# Editing a nanobody against ribonuclease VapC

The target was ribonuclease VapC from Actinomycetota: MIVIEASAMIGALVDEPANPELLALLADEELHAPALLDFEVASALRGHVRGGLLDRARLDEAVEDFAALHIGRHHMTEALGEILELRDNFTAYDAAYVVLARVLAVPLVTSDAKMREAERLGARVQLFRPGTD

The starting binder was a nanobody: QVQLVESGGGLVQPGGSLRLSCAASGFPFSSYLMTWVRQAPGKGPEWIAVIYGSGATQRTDSTKGRFTISRDNAKNTLYLQMTSLKPEDTALYYCAKARPLLFRFDYRGPGTQVTVSS

Predicted complex (target, then binder):
């Protein structure tokens, strides 16, 4: 069981190539995220298309692939206090993932190196870099 | 409609070379990830290599350095250059349009047989 953070989810959907260890992890693990993940994915895919990094055919596949994943989505209303306790270290968006990973006592899977800071705050972080091609 | 047709297989001696081709039609080939997969008798499918529309590639460790995937988007054709062939490379080789995150194929061809034997 893991918490999947938006940067890792996007990498799995659109990187060329995607990190094969990340793909294998996502296939083998029960996936969890704050419900905000959907909007972060949508925002990032929009940015890729508008930036010319992703064509319409690949966008449609990414949306379909994301929708086909079984991800346990969590409403973070009852965790707002914990999220705000991290305000000096993280944005509320990033803190939501850190708090969920701590509450579930599972790894936070990310491709954003800034999230490694969460290790100082009692979260276990698995960092995946983009593929090497 | 959608067609993927492989060619270039056959019987070859160990240490030999083959170039497989896959002719694609009925879909926007240049936009999509393409892959070569092999399947030996009694075994599951094995991904050999993936190539993106951009030309970026990923290969399996088992064939690293011996097999090269490439594509010609103008001809809608996918290639696999195989060198230093070994008996364990004997399999049905087929091309596919892949969805790596979901570990499945949207389309695949019937395959071409490669047999490596003395």
């Amino acid at each position: 069981m893991i918490v999947i953070e938006a940067s890792a989810m996007i990498g799995a959907l659109v990187d060329e190539p995607a990190n094969p260890e990340l793909l294998a992890l996502l296939a083998d693990e029960e996936l969890h995220a704050p419900a905000l993940l959907d909007f972060e994915v949508a925002s990032a895919l929009r940015g890729h298309v508008r930036g010319g990094l992703l064509d319409r055919a690949r966008l449609d596949e990414a949306v379909e692939d994301f929708a086909a994943l079984h991800i346990g989505r969590h409403h973070m209303t009852e965790a707002l206090g914990e999220i705000l306790e991290l305000r000096d270290n993280f944005t509320a968006y990033d803190a939501a993932y850190v708090v969920l990973a701590r509450v579930l006592a599972v790894p936070l899977v990310t491709s954003d190196a800034k999230m490694r800071e969460a290790e100082r705050l009692g979260a276990r972080v698995q960092l995946f870099r983009p593929g090497t091609d | 409609q959608v067609q993927l047709v492989e060619s270039g297989g056959g019987l070859v001696q160990p240490g030999g070379s083959l170039r497989l081709s896959c002719a694609a039609s009925g879909f926007p080939f240049s936009s999509y990830l393409m892959t070569w997969v092999r399947q030996a008798p009694g075994k599951g499918p094995e991904w050999i290599a993936v190539i993106y529309g951009s030309g970026a590639t990923q290969r399996t460790d088992s064939t690293k350095g011996r097999f090269t995937i490439s594509r010609d988007n103008a001809k809608n054709t996918l290639y696999l250059q195989m060198t230093s062939l070994k008996p364990e490379d004997t399999a049905l080789y087929y091309c596919a349009k892949a969805r790596p995150l979901l570990f499945r194929f949207d389309y695949r061809g019937p395959g071409t047989q490669v047999t490596v034997s003395s």

Numbering runs sequentially along each chain, without an antibody scheme. All structures and outcomes were computed, so each verdict describes a predicted interface that no experiment has tested.

The target site combined a loop around E16 and P17, a hydrophobic patch including L13, L23 and L69, and an acidic helix bearing E61, E64 and D65. The binder's CDR2 lay against the loop, CDR3 covered the patch and the helix, and CDR1 met the helix near A57. Each mutant was made from, and compared with, the best design so far, called the template.

1. G53A+P100R changed a CDR2 glycine with no steady contact and a CDR3 proline that grazed target L23. The mutant was a better predicted binder and became the template. R100 packed against target L13 and V14, hydrogen-bonded to the D15 backbone and formed a salt bridge with E16, although it lay near the like charge of R58. Binder A53 only brushed E16, while its neighbor S54 gained packing and a backbone hydrogen bond there. The arginine's reach into the loop was the likelier cause, but the edits were not tested apart.

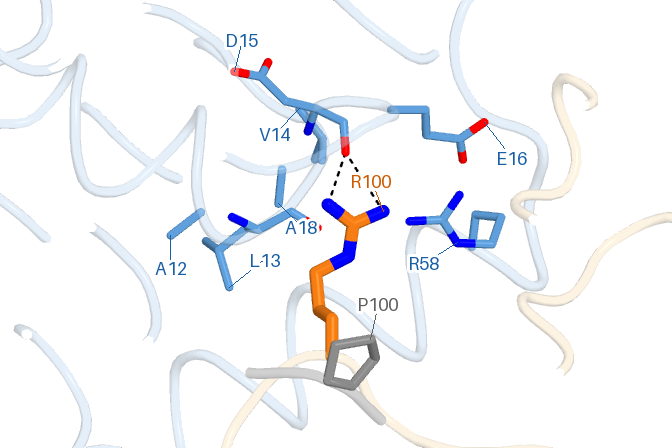
P100R is shown near target L13, V14, D15 and E16, with the old side chain gray, the new one orange and target residues blue. In every panel, a dashed line is a polar contact in that particular model; the text goes by what most predictions agree on, which may be fewer bonds.

2. Y52M replaced a CDR2 tyrosine that rested on target E16 and P17 and hydrogen-bonded to the A18 backbone. The result was a far poorer predicted binder, with no reliable pose. Methionine has neither a flat ring to lay against proline nor a hydroxyl, and either loss may have mattered.

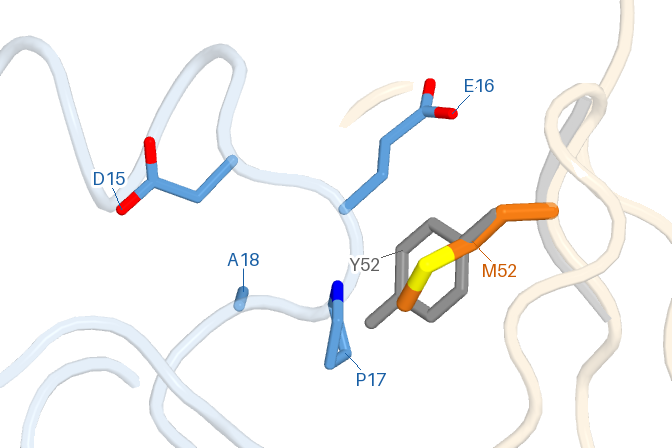
Y52M is overlaid on the template's pose beside target E16, P17 and A18.

3. Q58V altered a CDR2 glutamine that also lay against target P17 and hydrogen-bonded to the A18 backbone. This mutant was a poorer predicted binder. Valine scarcely reached P17, and binder L101 lost contact with target L69. A short, nonpolar side chain probably could not replace glutamine's hold on the loop.

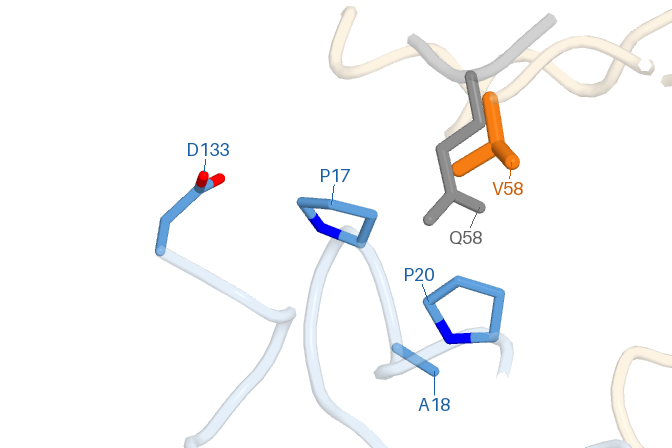
Q58V is shown with target P17, A18 and P20.

4. S31E+L101G changed a CDR1 serine hydrogen-bonded to target D55 and a CDR3 leucine touching target D65 and L69. The pair gave a far poorer predicted binder that could not be placed with confidence. Charge repulsion at D55, the loss of leucine's packing, or both could have been responsible.

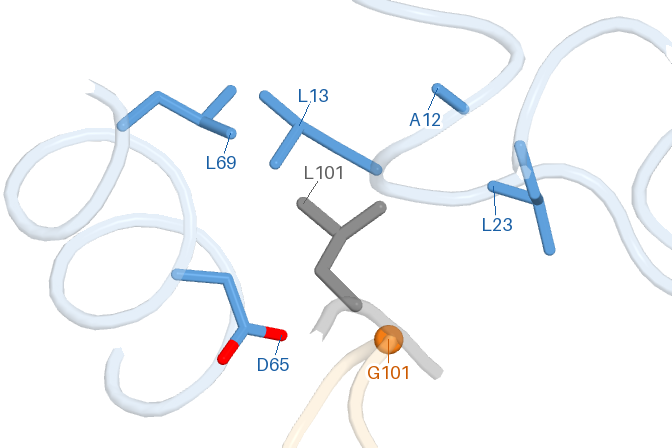
L101G is overlaid on the template's pose near target L13, D65 and L69.

5. R100V+D106Y replaced the arginine engaging target L13 through E16 and a CDR3 aspartate close to the like charge of target E61. The mutant was a far poorer predicted binder, and its pose was uncertain. Valine cannot make arginine's side-chain hydrogen bonds, which may have outweighed any relief of repulsion, though the bulky tyrosine could also have hurt.

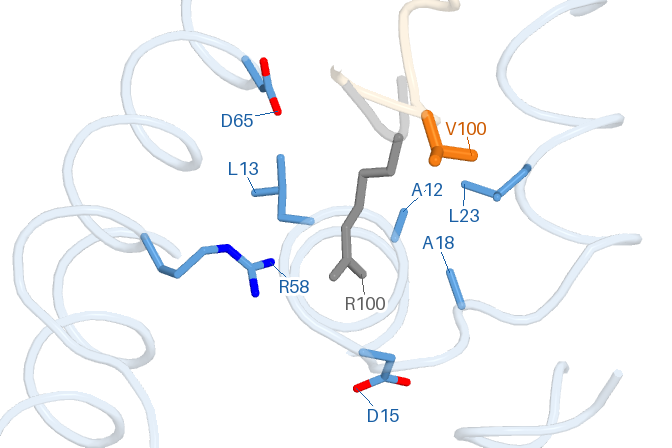
R100V is shown with target L13, D15 and R58.

6. S31D changed only the serine that hydrogen-bonded to target D55. It produced a far poorer predicted binder with no dependable pose. An acid here was thus damaging by itself, probably because it set one carboxylate against another where a neutral hydroxyl had fitted.

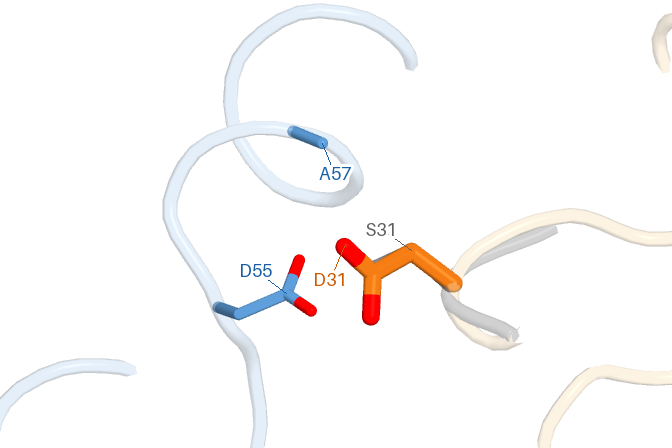
S31D is shown beside target D55 and A57.

7. T57K+F103R edited a CDR2 threonine that brushed target D133 and a CDR3 phenylalanine that had no steady contact in the template. This was a better predicted binder, and both edits were carried forward. R103 formed a salt bridge with target D28, while K57 still only grazed D133. Binder A56 and L101 gained packing on target P17 and L23, respectively, although R100 lost its bridge to E16. Added positive charge plausibly suited this acidic surface, but neither edit was isolated.

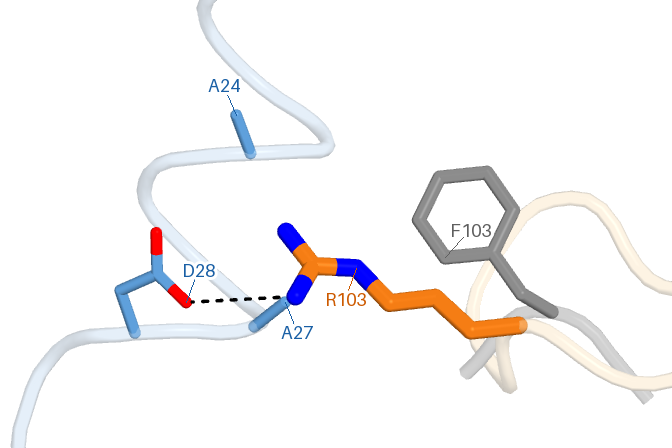
F103R is shown with target A24, A27 and D28.

8. R100I+L101G changed the arginine contacting target L13, V14 and the D15 backbone, along with the leucine now resting on target L13 and L23. A far poorer predicted binder resulted, without a trustworthy pose. The center of CDR3 probably lost polar and hydrophobic contacts together, and glycine may also have loosened it.

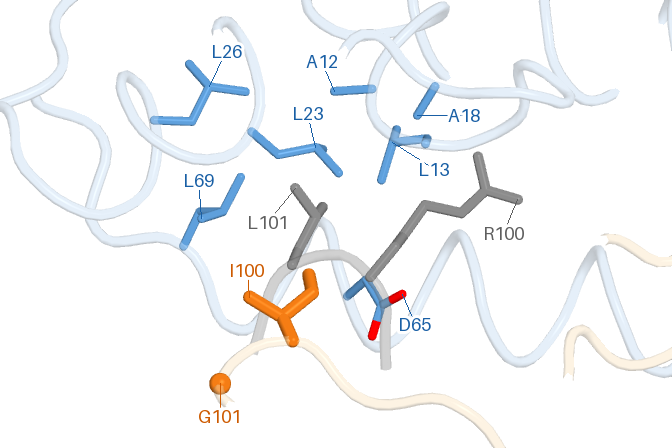
R100I+L101G is overlaid on the template's pose near target L13, L23 and L69.

9. Y32A replaced a CDR1 tyrosine lying against target A57 and E61. The mutant was a better predicted binder and took over as the template. A32 made no steady contact itself, but binder P28 now packed against target A57, A56 against target E16, and R99 regained a hydrogen bond to the target E61 backbone. Removing the ring may have let the surrounding residues settle closer, so a residue that touches the target is not necessarily helping.

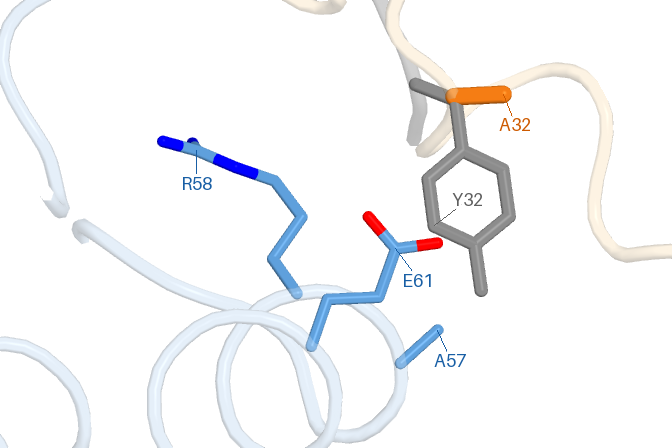
Y32A is shown with target A57, R58 and E61.

10. L102M+D106R changed a CDR3 leucine nestled against target A27, A68 and L69, and the aspartate near target E61. The combination was a poorer predicted binder. Neither new side chain held a steady contact, and binder A56 and R100 lost contacts with target E16 and A12, respectively. Reversing the charge brought no salt bridge, so apparently nothing repaid the lost leucine packing.

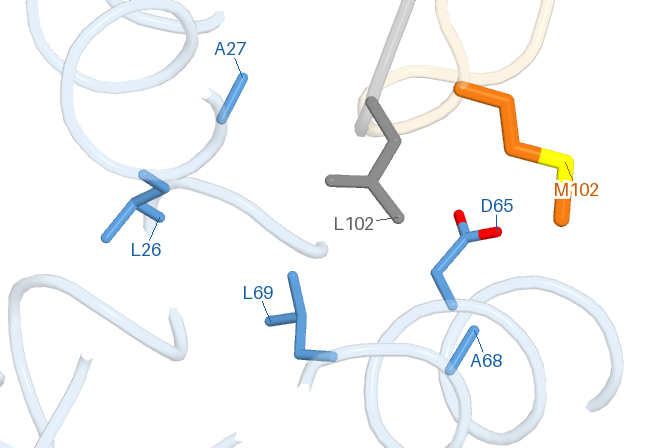
L102M is shown with target A27, A68 and L69.

11. A53R+K97R replaced an alanine that lightly touched target E16 and R58 and a CDR3 lysine salt-bridged to target E61. This mutant was a far poorer predicted binder and had no convincing pose. Arginine at 53 may have been crowded or repelled by target R58, while the larger charged group at 97 may have disturbed the existing bridge.

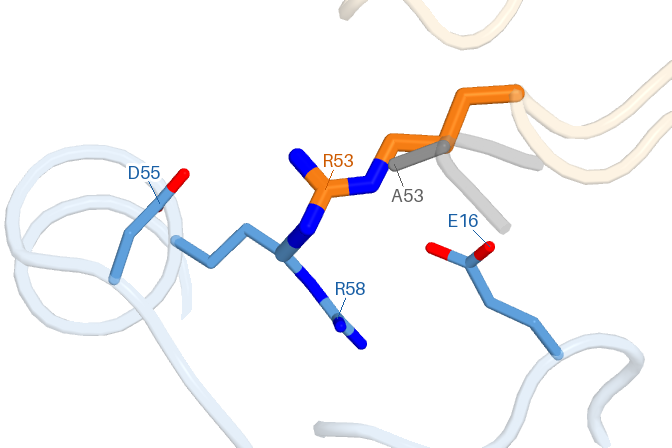
A53R is shown with target E16, D55 and R58.

12. Y52R+Q58V changed both CDR2 residues that lay on target P17 and hydrogen-bonded to the A18 backbone. Together they made a far poorer predicted binder, whose placement was unresolved. Q58V had already hurt alone, and any attraction between the arginine and target E16 was apparently too little to compensate.

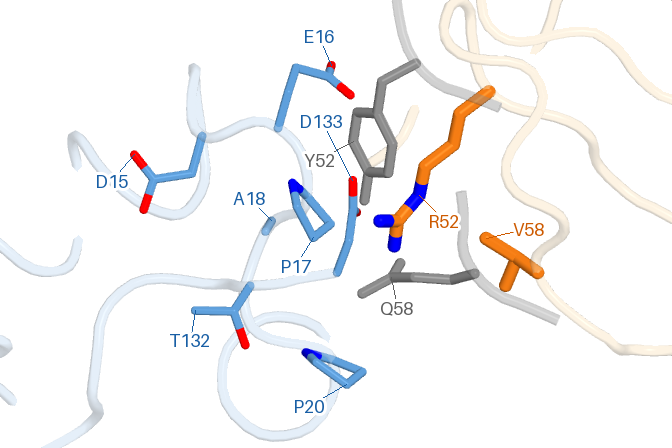
Y52R+Q58V is shown with target E16, P17 and A18.

13. R99K+R100W edited two adjacent arginines. R99 contacted target E61 and bridged to E64 and D65, while R100 in this template hydrogen-bonded to the target backbone from A12 through D15 and again bridged to E16. The mutant was a far poorer predicted binder. K99 formed salt bridges with E61, E64 and D65, but W100 only packed against target L23, and binder Y52 and R103 lost their bonds to A18 and D28. Since lysine preserved the charge pairing, losing R100's network seemed the likelier cause.

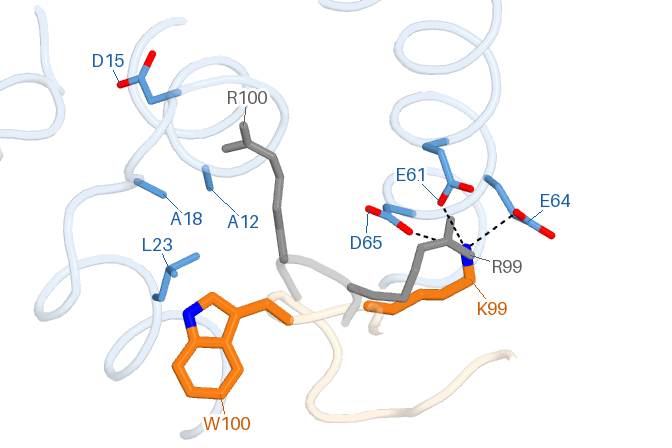
R99K+R100W is shown with target D15, L23, E61, E64 and D65.

14. Y52I+L102Y replaced the tyrosine on target E16, P17 and A18 and the leucine on target A27, A68 and L69. The outcome was a far poorer predicted binder with no credible pose. Isoleucine lacked the ring and hydroxyl, and tyrosine may have been too large at 102, though their effects could not be separated.

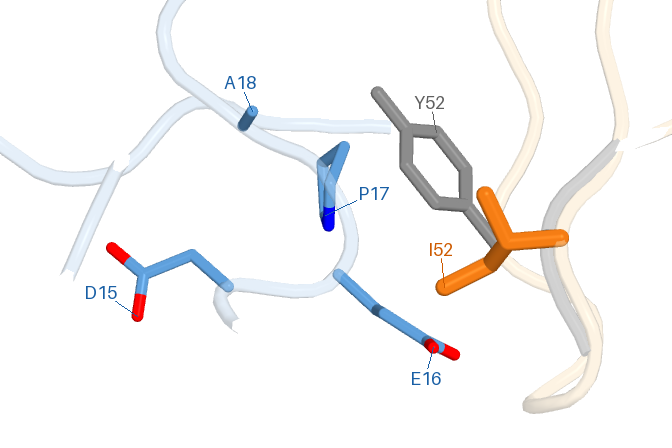
Y52I is overlaid on the template's pose beside target E16, P17 and A18.

15. A53K+L101I changed the alanine grazing target E16 and R58 and the leucine now touching target D65 and L69. It was a far poorer predicted binder. Yet K53 bridged to target D55, I101 added packing on target A12 and L13, and binder R104 bridged to target E64. Binder A56 lost its packing on target E16 and R100 its salt bridge there, which may have mattered, but the contacts did not readily explain so large a drop.

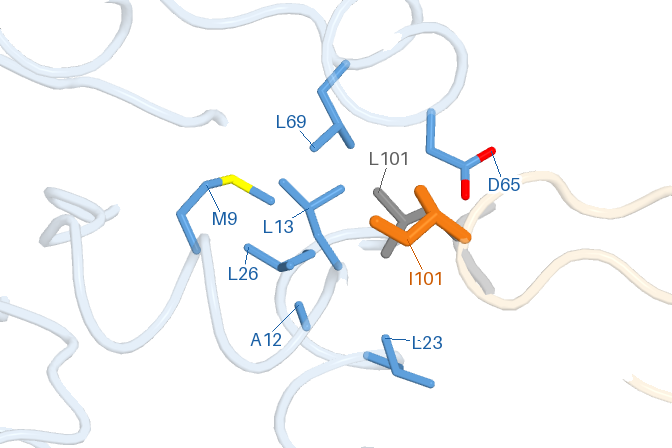
L101I is shown with target A12, L13, D65 and L69.

16. Y52E+Q58A altered the two CDR2 side chains holding target P17 and the A18 backbone. These edits yielded a far poorer predicted binder. E52 still lay against target E16 and P17 but brought its negative charge close to E16, and A58 made no lasting contact. Binder S54 lost its packing on E16 and R100 its salt bridge. Repulsion and missing hydrogen bonds probably both weakened the modelled grip on the loop.

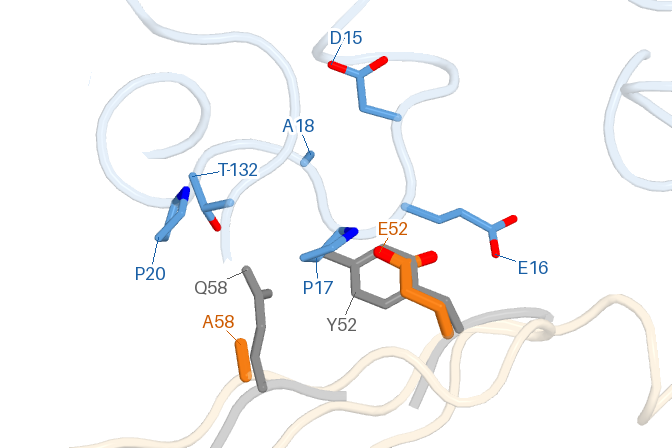
Y52E+Q58A is shown with target E16, P17 and A18.

17. R100I+R104G replaced the arginine engaging target A12 through E16 and a CDR3 arginine with no steady target contact. The mutant proved a far poorer predicted binder and could not be positioned reliably. Loss of R100's polar contacts was again a plausible reason, although glycine at 104 could have changed the shape of CDR3.

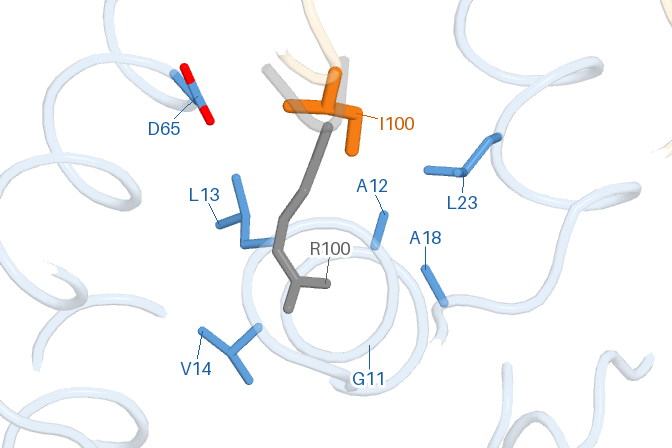
R100I is shown with target A12, L13 and V14.

18. Y52K changed only the tyrosine resting on target E16 and P17 and bonded to the A18 backbone. This gave a far poorer predicted binder with an uncertain pose. Even beside an acidic residue, a positive charge seemed no substitute for tyrosine's shape and hydrogen bonding.

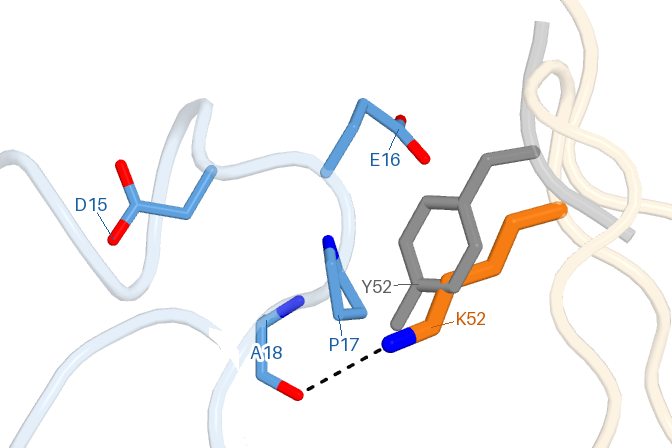
Y52K is shown with target D15, E16, P17 and A18.

The best design was mutant 9, which carried Y32A+G53A+T57K+P100R+F103R. It was a far better predicted binder than the starting nanobody, with a confidently modelled interface.

Its sequence was: QVQLVESGGGLVQPGGSLRLSCAASGFPFSSALMTWVRQAPGKGPEWIAVIYASGAKQRTDSTKGRFTISRDNAKNTLYLQMTSLKPEDTALYYCAKARRLLRRFDYRGPGTQVTVSS

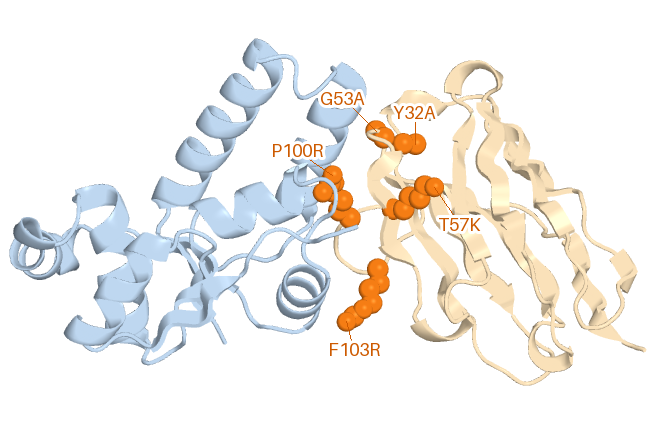
The whole final complex is shown with the target pale blue, the binder pale orange and side chains that differ from the start as orange spheres.

At the target's loop, the predictions favored binder side chains that combined packing with hydrogen bonds to the backbone: tyrosine at 52, glutamine at 58 and arginine at 100, supported by S54 on target E16. The evidence for 52 and 58 included single edits, whereas 100 was only ever edited alongside another position. Elsewhere, the favored binder met target E61, E64, D65 and D28 with the positive charges of K97, R99 and R103, and covered the patch around target L69 with leucines at 101 and 102. In CDR1, it had a neutral serine at 31 facing target D55 and a small residue at 32.

The predictions argued against an acid at binder position 31, any tested replacement of Y52, and shortening Q58. Less directly, paired edits argued against hydrophobic replacements for R100, long basic residues at 53, and changes to either leucine. Positive charge appeared useful on this acidic target only where it left the existing packing and loop contacts largely intact.